# Substitutions in a minibinder against a BrnT family toxin

The target is a bacterial BrnT family toxin: MKIEYAPDKAAANSSNHEGVTFEEAKQVLLDPYVLTREDVDADGEQRFVSLGMGDKGRILIVVWTLRGDFVRLISAWKANQPQKKRYEQQF

The starting design is a 68-residue minibinder: MTEAEARRLIARAFELQTQFVRRGEVPPDGRREFLDIVARLSRDPKQRALAELFAEWLERLEEPLASQ

Modelled complex:
């Protein structure tokens, strides 16, 4: 699996987002039920926002991009109630 | 490929993902279209990682439960 992240961003993400780690967030991208939208940031860099299940059974939002041969995780946090409902509506 | 073409293919691949999940199955013509998109994205160095992610996602979707 070619999913990478910056170590300092991973530490900041865990600290800022209720202990959500990028290792937990990686599984969102391989969740069969993932919902992903493409977004473009102010710098024109291609970005993606995924809503899905992490490997601890929590529904997460994961922001990621493409860097060379890698998927790079940017941030991840717990989905809010409307986002959880949208994910759950697939069942 | 052009940026516009890549964005269109990426959007369609995500659309197919949603359809496969909602239907509870991967129809043969949908699977062929999805894999054709993966092949096209794989030829563009900027999109290769995404193509690999799509391919791995489909493998997980189709993985037999008995092997887990």
């Amino acid at each position: 699996m070619k999913i990478e992240y910056a170590p300092d961003k991973a530490a900041a993400n865990s600290s800022n987002h209720e202990g959500v780690t990028f290792e937990e967030a990686k599984q969102v991208l391989l969740d069969p039920y993932v919902l992903t939208r493409e977004d473009v940031d102010a710098d024109g860099e291609q970005r993606f926002v995924s809503l899905g299940m992490g490997d601890k059974g929590r529904i997460l939002i994961v922001v990621w991009t493409l860097r060379g041969d890698f998927v790079r995780l940017i941030s991840a946090w717990k989905a809010n109630q409307p986002q959880k409902k949208r994910y759950e509506q697939q069942f | 490929m052009t940026e516009a073409e890549a964005r269109r293919l990426i959007a369609r691949a995500f659309e197919l993902q949603t359809q496969f999940v909602r239907r509870g199955e991967v129809p043969p013509d949908g699977r062929r279209e999805f894999l054709d998109i993966v092949a096209r994205l794989s030829r563009d160095p900027k999109q290769r990682a995404l193509a690999e992610l799509f391919a791995e996602w489909l493998e997980r979707l189709e993985e037999p439960l008995a092997s887990q």

Every verdict on binding here is computed from predicted structures, so neither structures nor outcomes are measured.

## Step 1: F14R

Does F14R in the binder leave the target more firmly bound than the starting design does? No, less firmly, by prediction.

Phe14, in binder helix 1, rests against the target's strand residues Thr36 and Phe48. With arginine, the binder cannot be placed reliably, probably because a charge suits this largely nonpolar patch poorly. The start remains the running best.

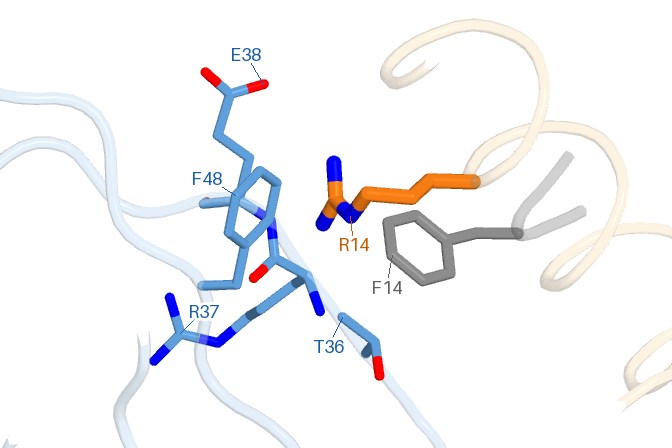
F14R is shown with the old side chain in gray, the new one in orange, and target Thr36, Arg37, Glu38 and Phe48 in blue. These views use one predicted model apiece and draw its polar contacts as dashes; the description keeps to bonds found in a majority of the models.

## Step 2: F14L and R60S

Would F14L with R60S count as affinity maturation? No, predicted affinity stays about flat.

Leu14 keeps target Thr36 but trades Phe48 for Arg37. In binder helix 3, Arg60 lies against target Leu30, whereas Ser60 only grazes Leu30 and Pro32. Binder Ile10 and Leu61 pick up target Phe48 and Pro32 respectively, while binder Glu56 loses Leu30. Gains and losses seem to cancel, and neither substitution is kept.

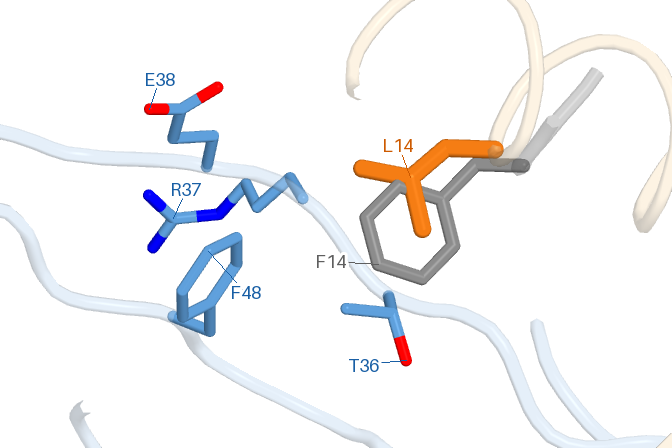
F14L is shown beside target Thr36, Arg37, Glu38 and Phe48.

## Step 3: R7Y and F14L

With R7Y and F14L, does the binder become less sticky toward the target? Yes, it is modelled as less sticky.

Arg7, in binder helix 1, forms a salt bridge with target Glu38, which neutral tyrosine cannot replace, and the variant has no dependable pose. Since F14L is tolerated alongside R60S, suspicion falls on R7Y, though it is not tested alone. Both are dropped.

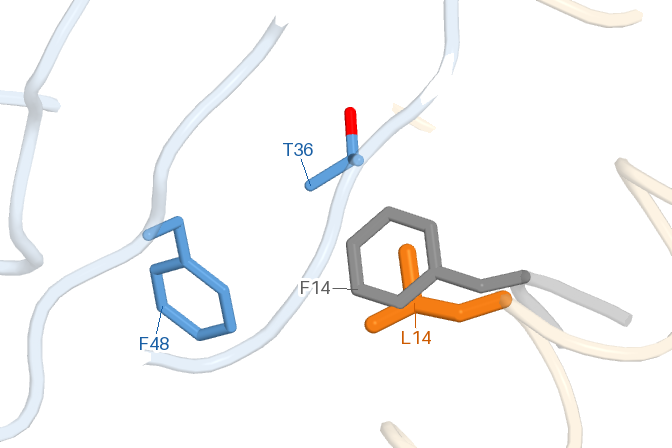
F14L appears with target Thr36 and Phe48.

## Step 4: W57Y and R60W

Is the effect of W57Y with R60W on affinity enhancing, neutral or detrimental? Detrimental, in the prediction.

Trp57, in binder helix 3, covers target Leu30 and Pro32 and hydrogen-bonds to the backbone of Asp31 and Pro32. Binder Arg60 also meets Leu30. The variant's placement is uncertain. Tyrosine may lack the indole's reach, or tryptophan may fit poorly at position 60. Neither is kept.

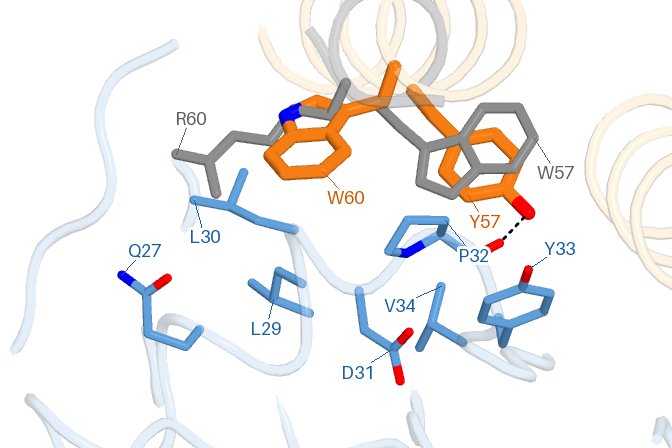
W57Y and R60W are drawn near target Leu29, Leu30, Asp31 and Pro32.

## Step 5: R7Y and E56W

Do R7Y and E56W hold the target more firmly than the running best does? No, the computed hold is weaker.

The pair removes the bridge from binder Arg7 to target Glu38 and puts a bulky ring where Glu56, in binder helix 3, meets target Leu30. No clear binding arrangement emerges. Either substitution could be responsible, and both are set aside.

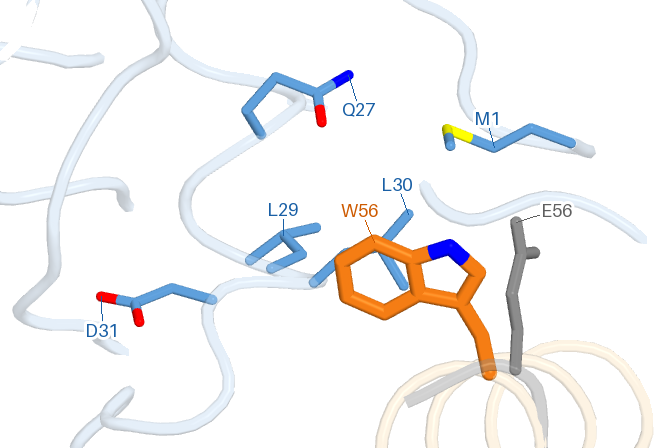
E56W is shown near target Met1, Leu29 and Leu30, with the variant laid onto the earlier design's pose.

## Step 6: R60I

Would R60I be considered an affinity-maturing substitution? No, it erodes predicted affinity.

Isoleucine looks like a natural partner for target Leu30, yet the modelled complex becomes unreliable. Arginine can lay its aliphatic stem on the leucine while keeping a charged tip in water. A short, branched, nonpolar side chain presumably cannot fill both roles. Binder Arg60 stays.

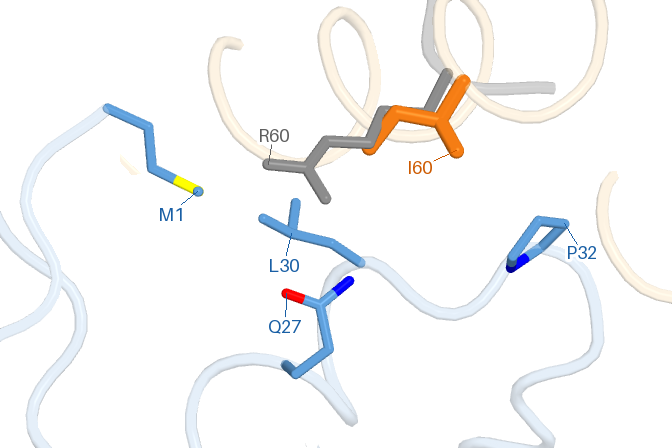
R60I is shown with target Gln27, Leu30 and Pro32.

## Step 7: I10W

Does I10W make the binder less sticky? Yes, it is expected to stick less well.

Ile10, in binder helix 1, only brushes target Glu38, Gln46 and Phe48. A larger residue might close that gap, but with tryptophan the binder finds no settled position. The space may be too small for an indole, and Ile10 is retained.

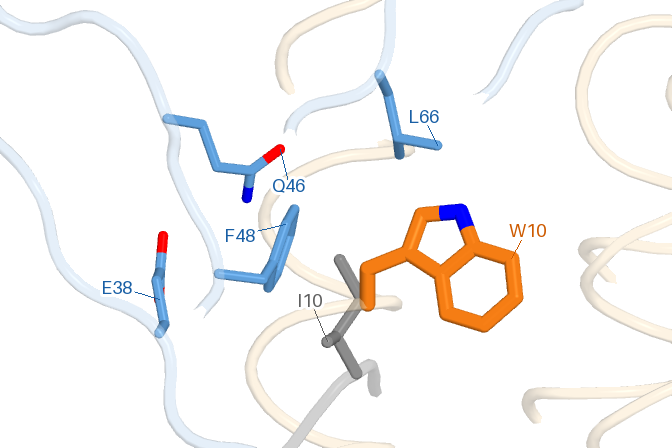
I10W is drawn among target Glu38, Gln46, Phe48 and Leu66.

## Step 8: Q17I

How should Q17I be classed: enhancing, neutral or detrimental? Detrimental to computed affinity.

Gln17, in binder helix 1, makes glancing contact with Val34 in a target loop. Isoleucine leaves the docking in doubt despite that nonpolar neighbour, which suggests that the site prefers a side chain able to hydrogen-bond. The running best is unchanged.

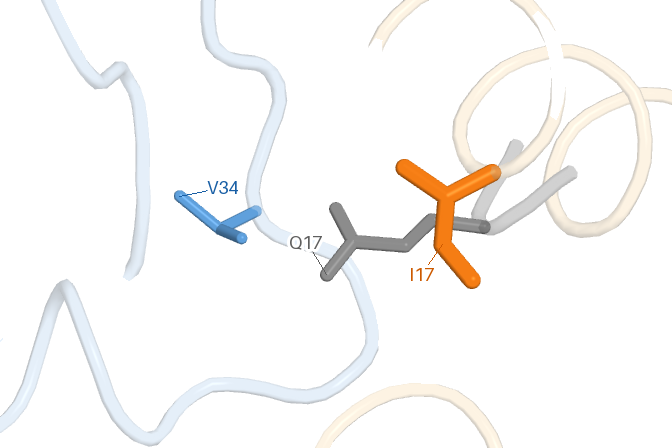
Q17I appears next to target Val34.

## Step 9: F14N and R48E

Is the target bound more firmly after F14N and R48E? No, less firmly, as modelled.

Asparagine removes the ring that covers target Thr36 and Phe48. In binder helix 3, glutamate reverses the charge of Arg48, the salt-bridge partner of target Asp69. The variant yields no trustworthy pose, and both changes plausibly hurt. Neither is carried forward.

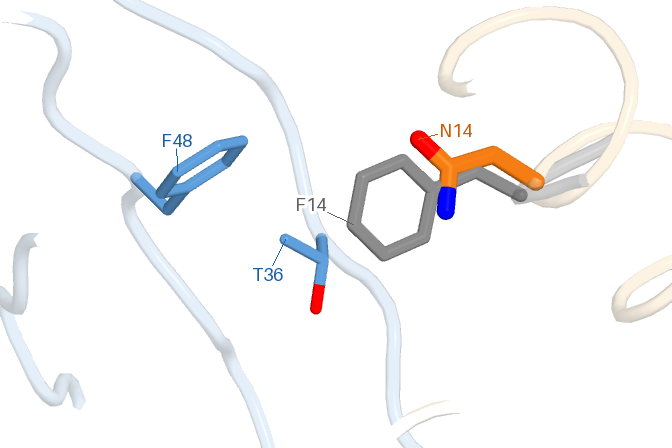
F14N is shown by target Thr36 and Phe48, with the variant overlaid on the earlier design's pose.

## Step 10: L50F

Does L50F mature affinity? No, predicted affinity falls.

Leu50, in binder helix 3, nestles against the target's strand residues Trp64 and Leu66. Phenylalanine is also hydrophobic, yet the binding mode becomes unclear. Shape probably matters here, with too little room for a rigid ring. Leu50 stays.

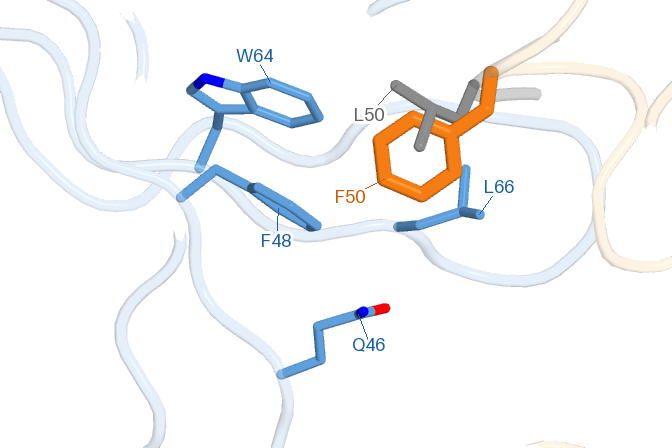
L50F is drawn with target Gln46, Phe48, Trp64 and Leu66.

## Step 11: R60V

Is the R60V variant less sticky toward the target? Yes, less sticky, by computation.

Valine has even less reach than isoleucine to replace binder Arg60 against target Leu30, and again no reliable complex results. Both are nonpolar and branch at the beta carbon, which helices tend to disfavor, so either property could contribute. The substitution is dropped.

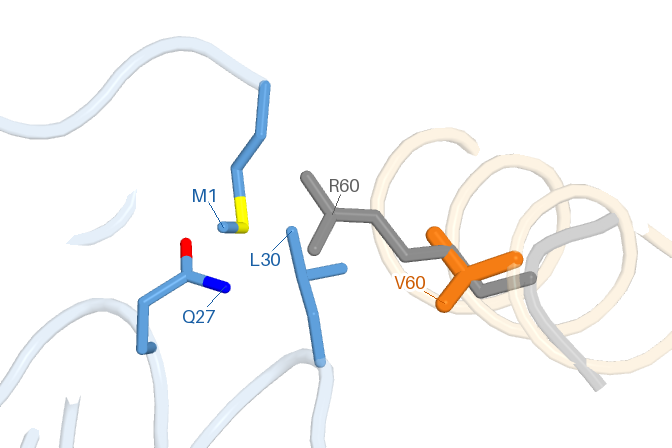
R60V is shown near target Met1, Gln27 and Leu30.

## Step 12: A49D and R60I

Is A49D with R60I enhancing, neutral or detrimental? Detrimental to modelled affinity.

Ala49, in binder helix 3, sits against target Asp69 and Phe70, so an aspartate there could be repelled by Asp69. The variant cannot be positioned with confidence, but R60I does that alone, leaving the effect of A49D unknown. Neither is kept.

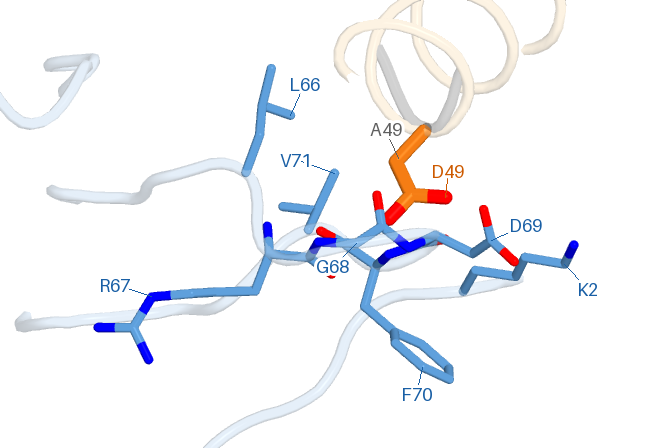
A49D appears near target Leu66, Asp69 and Phe70, with the variant laid onto the earlier design's pose.

## Step 13: A49F and R60F

Do A49F and R60F give a firmer grip than the running best has? No, the predicted grip is looser.

One ring replaces the small methyl facing target Asp69 and Phe70, and another replaces the arginine on target Leu30. The resulting orientation is uncertain. Crowding at binder position 49 and lost polarity at 60 are both possible causes, and the start remains the running best.

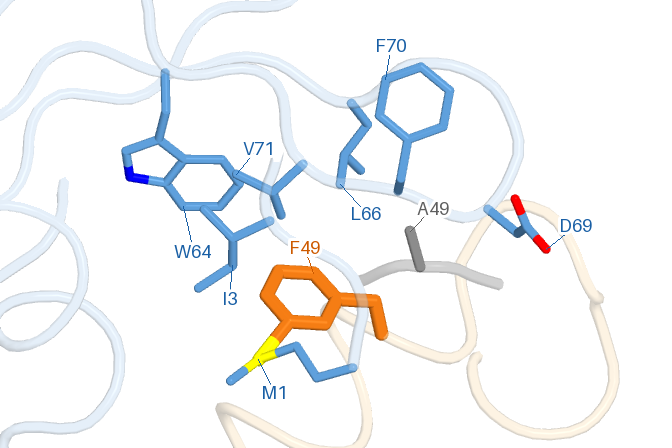
A49F is drawn among target Trp64, Leu66, Asp69 and Phe70.

## Step 14: P64D

Would P64D count as affinity-maturing? Yes, it matures predicted affinity by a large margin.

Pro64, late in binder helix 3, has no lasting contact with the target. Asp64 lies against Tyr33 in a target loop and hydrogen-bonds to it, while binder Leu61 gains contact with target Pro32. A carboxylate is a good acceptor for a tyrosine hydroxyl. Removing proline, which lacks the amide hydrogen that helices use, may also steady the helix end. This variant becomes the running best.

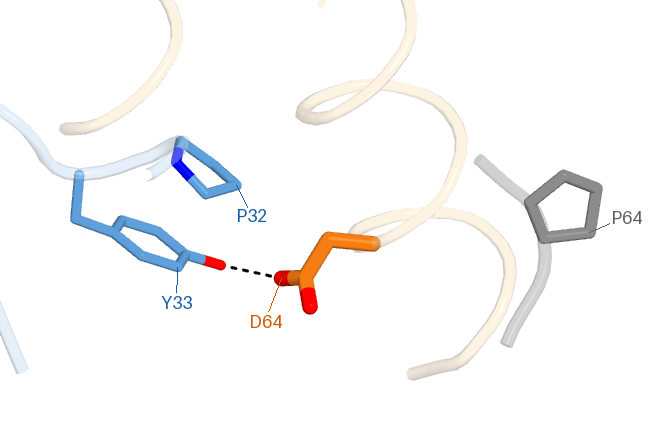
P64D is shown with target Pro32 and Tyr33, with the old binder laid onto the new pose.

## Step 15: Q17H and E56I

With Q17H and E56I added, does the binder become less sticky? No, it is predicted to become stickier.

Binder Gln17 has no steady partner in the running best, whereas His17 hydrogen-bonds to the backbone of target Pro32 and leans on Val34. Isoleucine at position 17 could not offer that bond. Binder Ile56 meets target Leu30 as Glu56 does, but with a wholly nonpolar side chain.

Nearby, binder Glu52 gains a hydrogen bond to the backbone of target Met1. Binder Trp57 gives up target Pro32, gaining Val34 and a bond to the Leu29 backbone, and the bridge from binder Arg48 to target Asp69 is lost. The credit cannot be divided between the substitutions, and both join P64D in the running best.

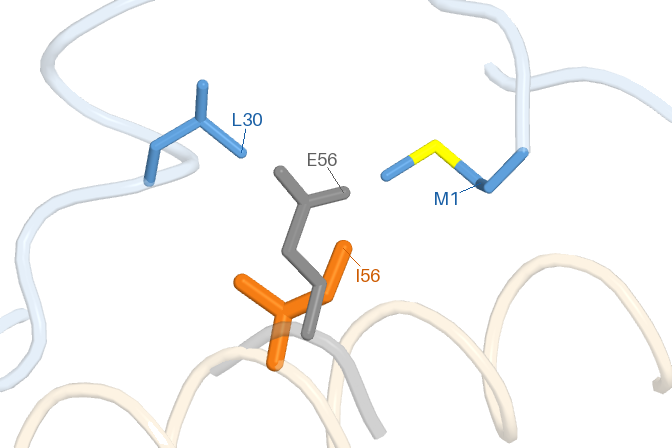
E56I is drawn beside target Met1 and Leu30.

## Step 16: T18Q

Is the effect of T18Q enhancing, neutral or detrimental? Enhancing, for computed affinity.

Thr18, in binder helix 1, scarcely reaches the target's strand residue Leu35. Gln18 settles against it, probably thanks to its greater length. The bridge from binder Arg48 to target Asp69 also returns, a change on another helix that the local contacts do not explain. T18Q is kept.

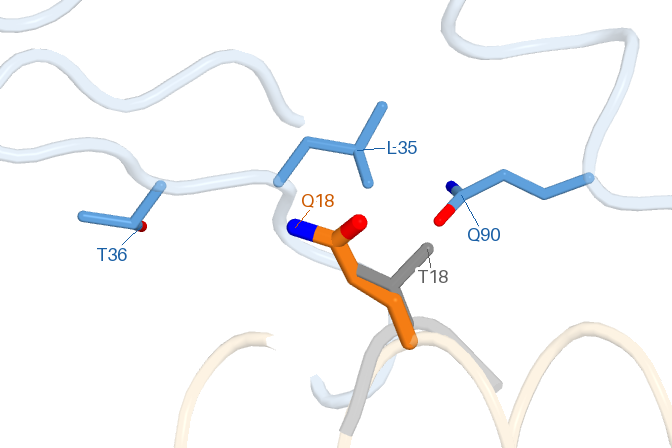
T18Q is shown with target Leu35, Thr36 and Gln90.

## The design with Q17H, T18Q, E56I and P64D

The best design overall ranks far above the start and has a confidently predicted interface: MTEAEARRLIARAFELHQQFVRRGEVPPDGRREFLDIVARLSRDPKQRALAELFAIWLERLEEDLASQ

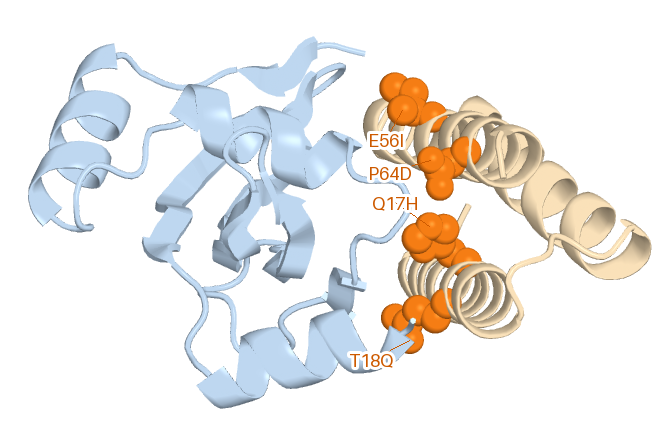
The whole final complex shows the target in pale blue, the binder in pale orange, and the side chains that differ from the start as orange spheres.

## What this target wants from a binder

On binder helix 1, the predictions favor a hydrophobic residue at position 14, such as phenylalanine over target Thr36 and Phe48. They also favor a hydrogen-bonding residue at 17 for the target's Pro32 backbone, and glutamine's reach at 18 for target Leu35. Binder Val21 adds contact with target Tyr33 and Gln90.

On helix 3, they favor small Ala49 against target Phe70, leucines at 50 and 53 around target Trp64, Ile56 on target Leu30, and Trp57 for both nonpolar contact and backbone bonding. Of these, only position 50 is tested alone. The clearest gain comes from aspartate in place of proline at 64, facing target Tyr33. Binder Arg7 and Arg48 complement target Glu38 and Asp69, and position 60 appears to prefer a polar residue, with arginine retained and serine tolerated alongside F14L.

The predictions disfavor arginine at binder position 14, bulky rings at 10 and 50, isoleucine at 17, and branched nonpolar residues at 60. Replacing Arg7 or Arg48 and enlarging Ala49 also look unfavorable, though that evidence comes only from paired substitutions.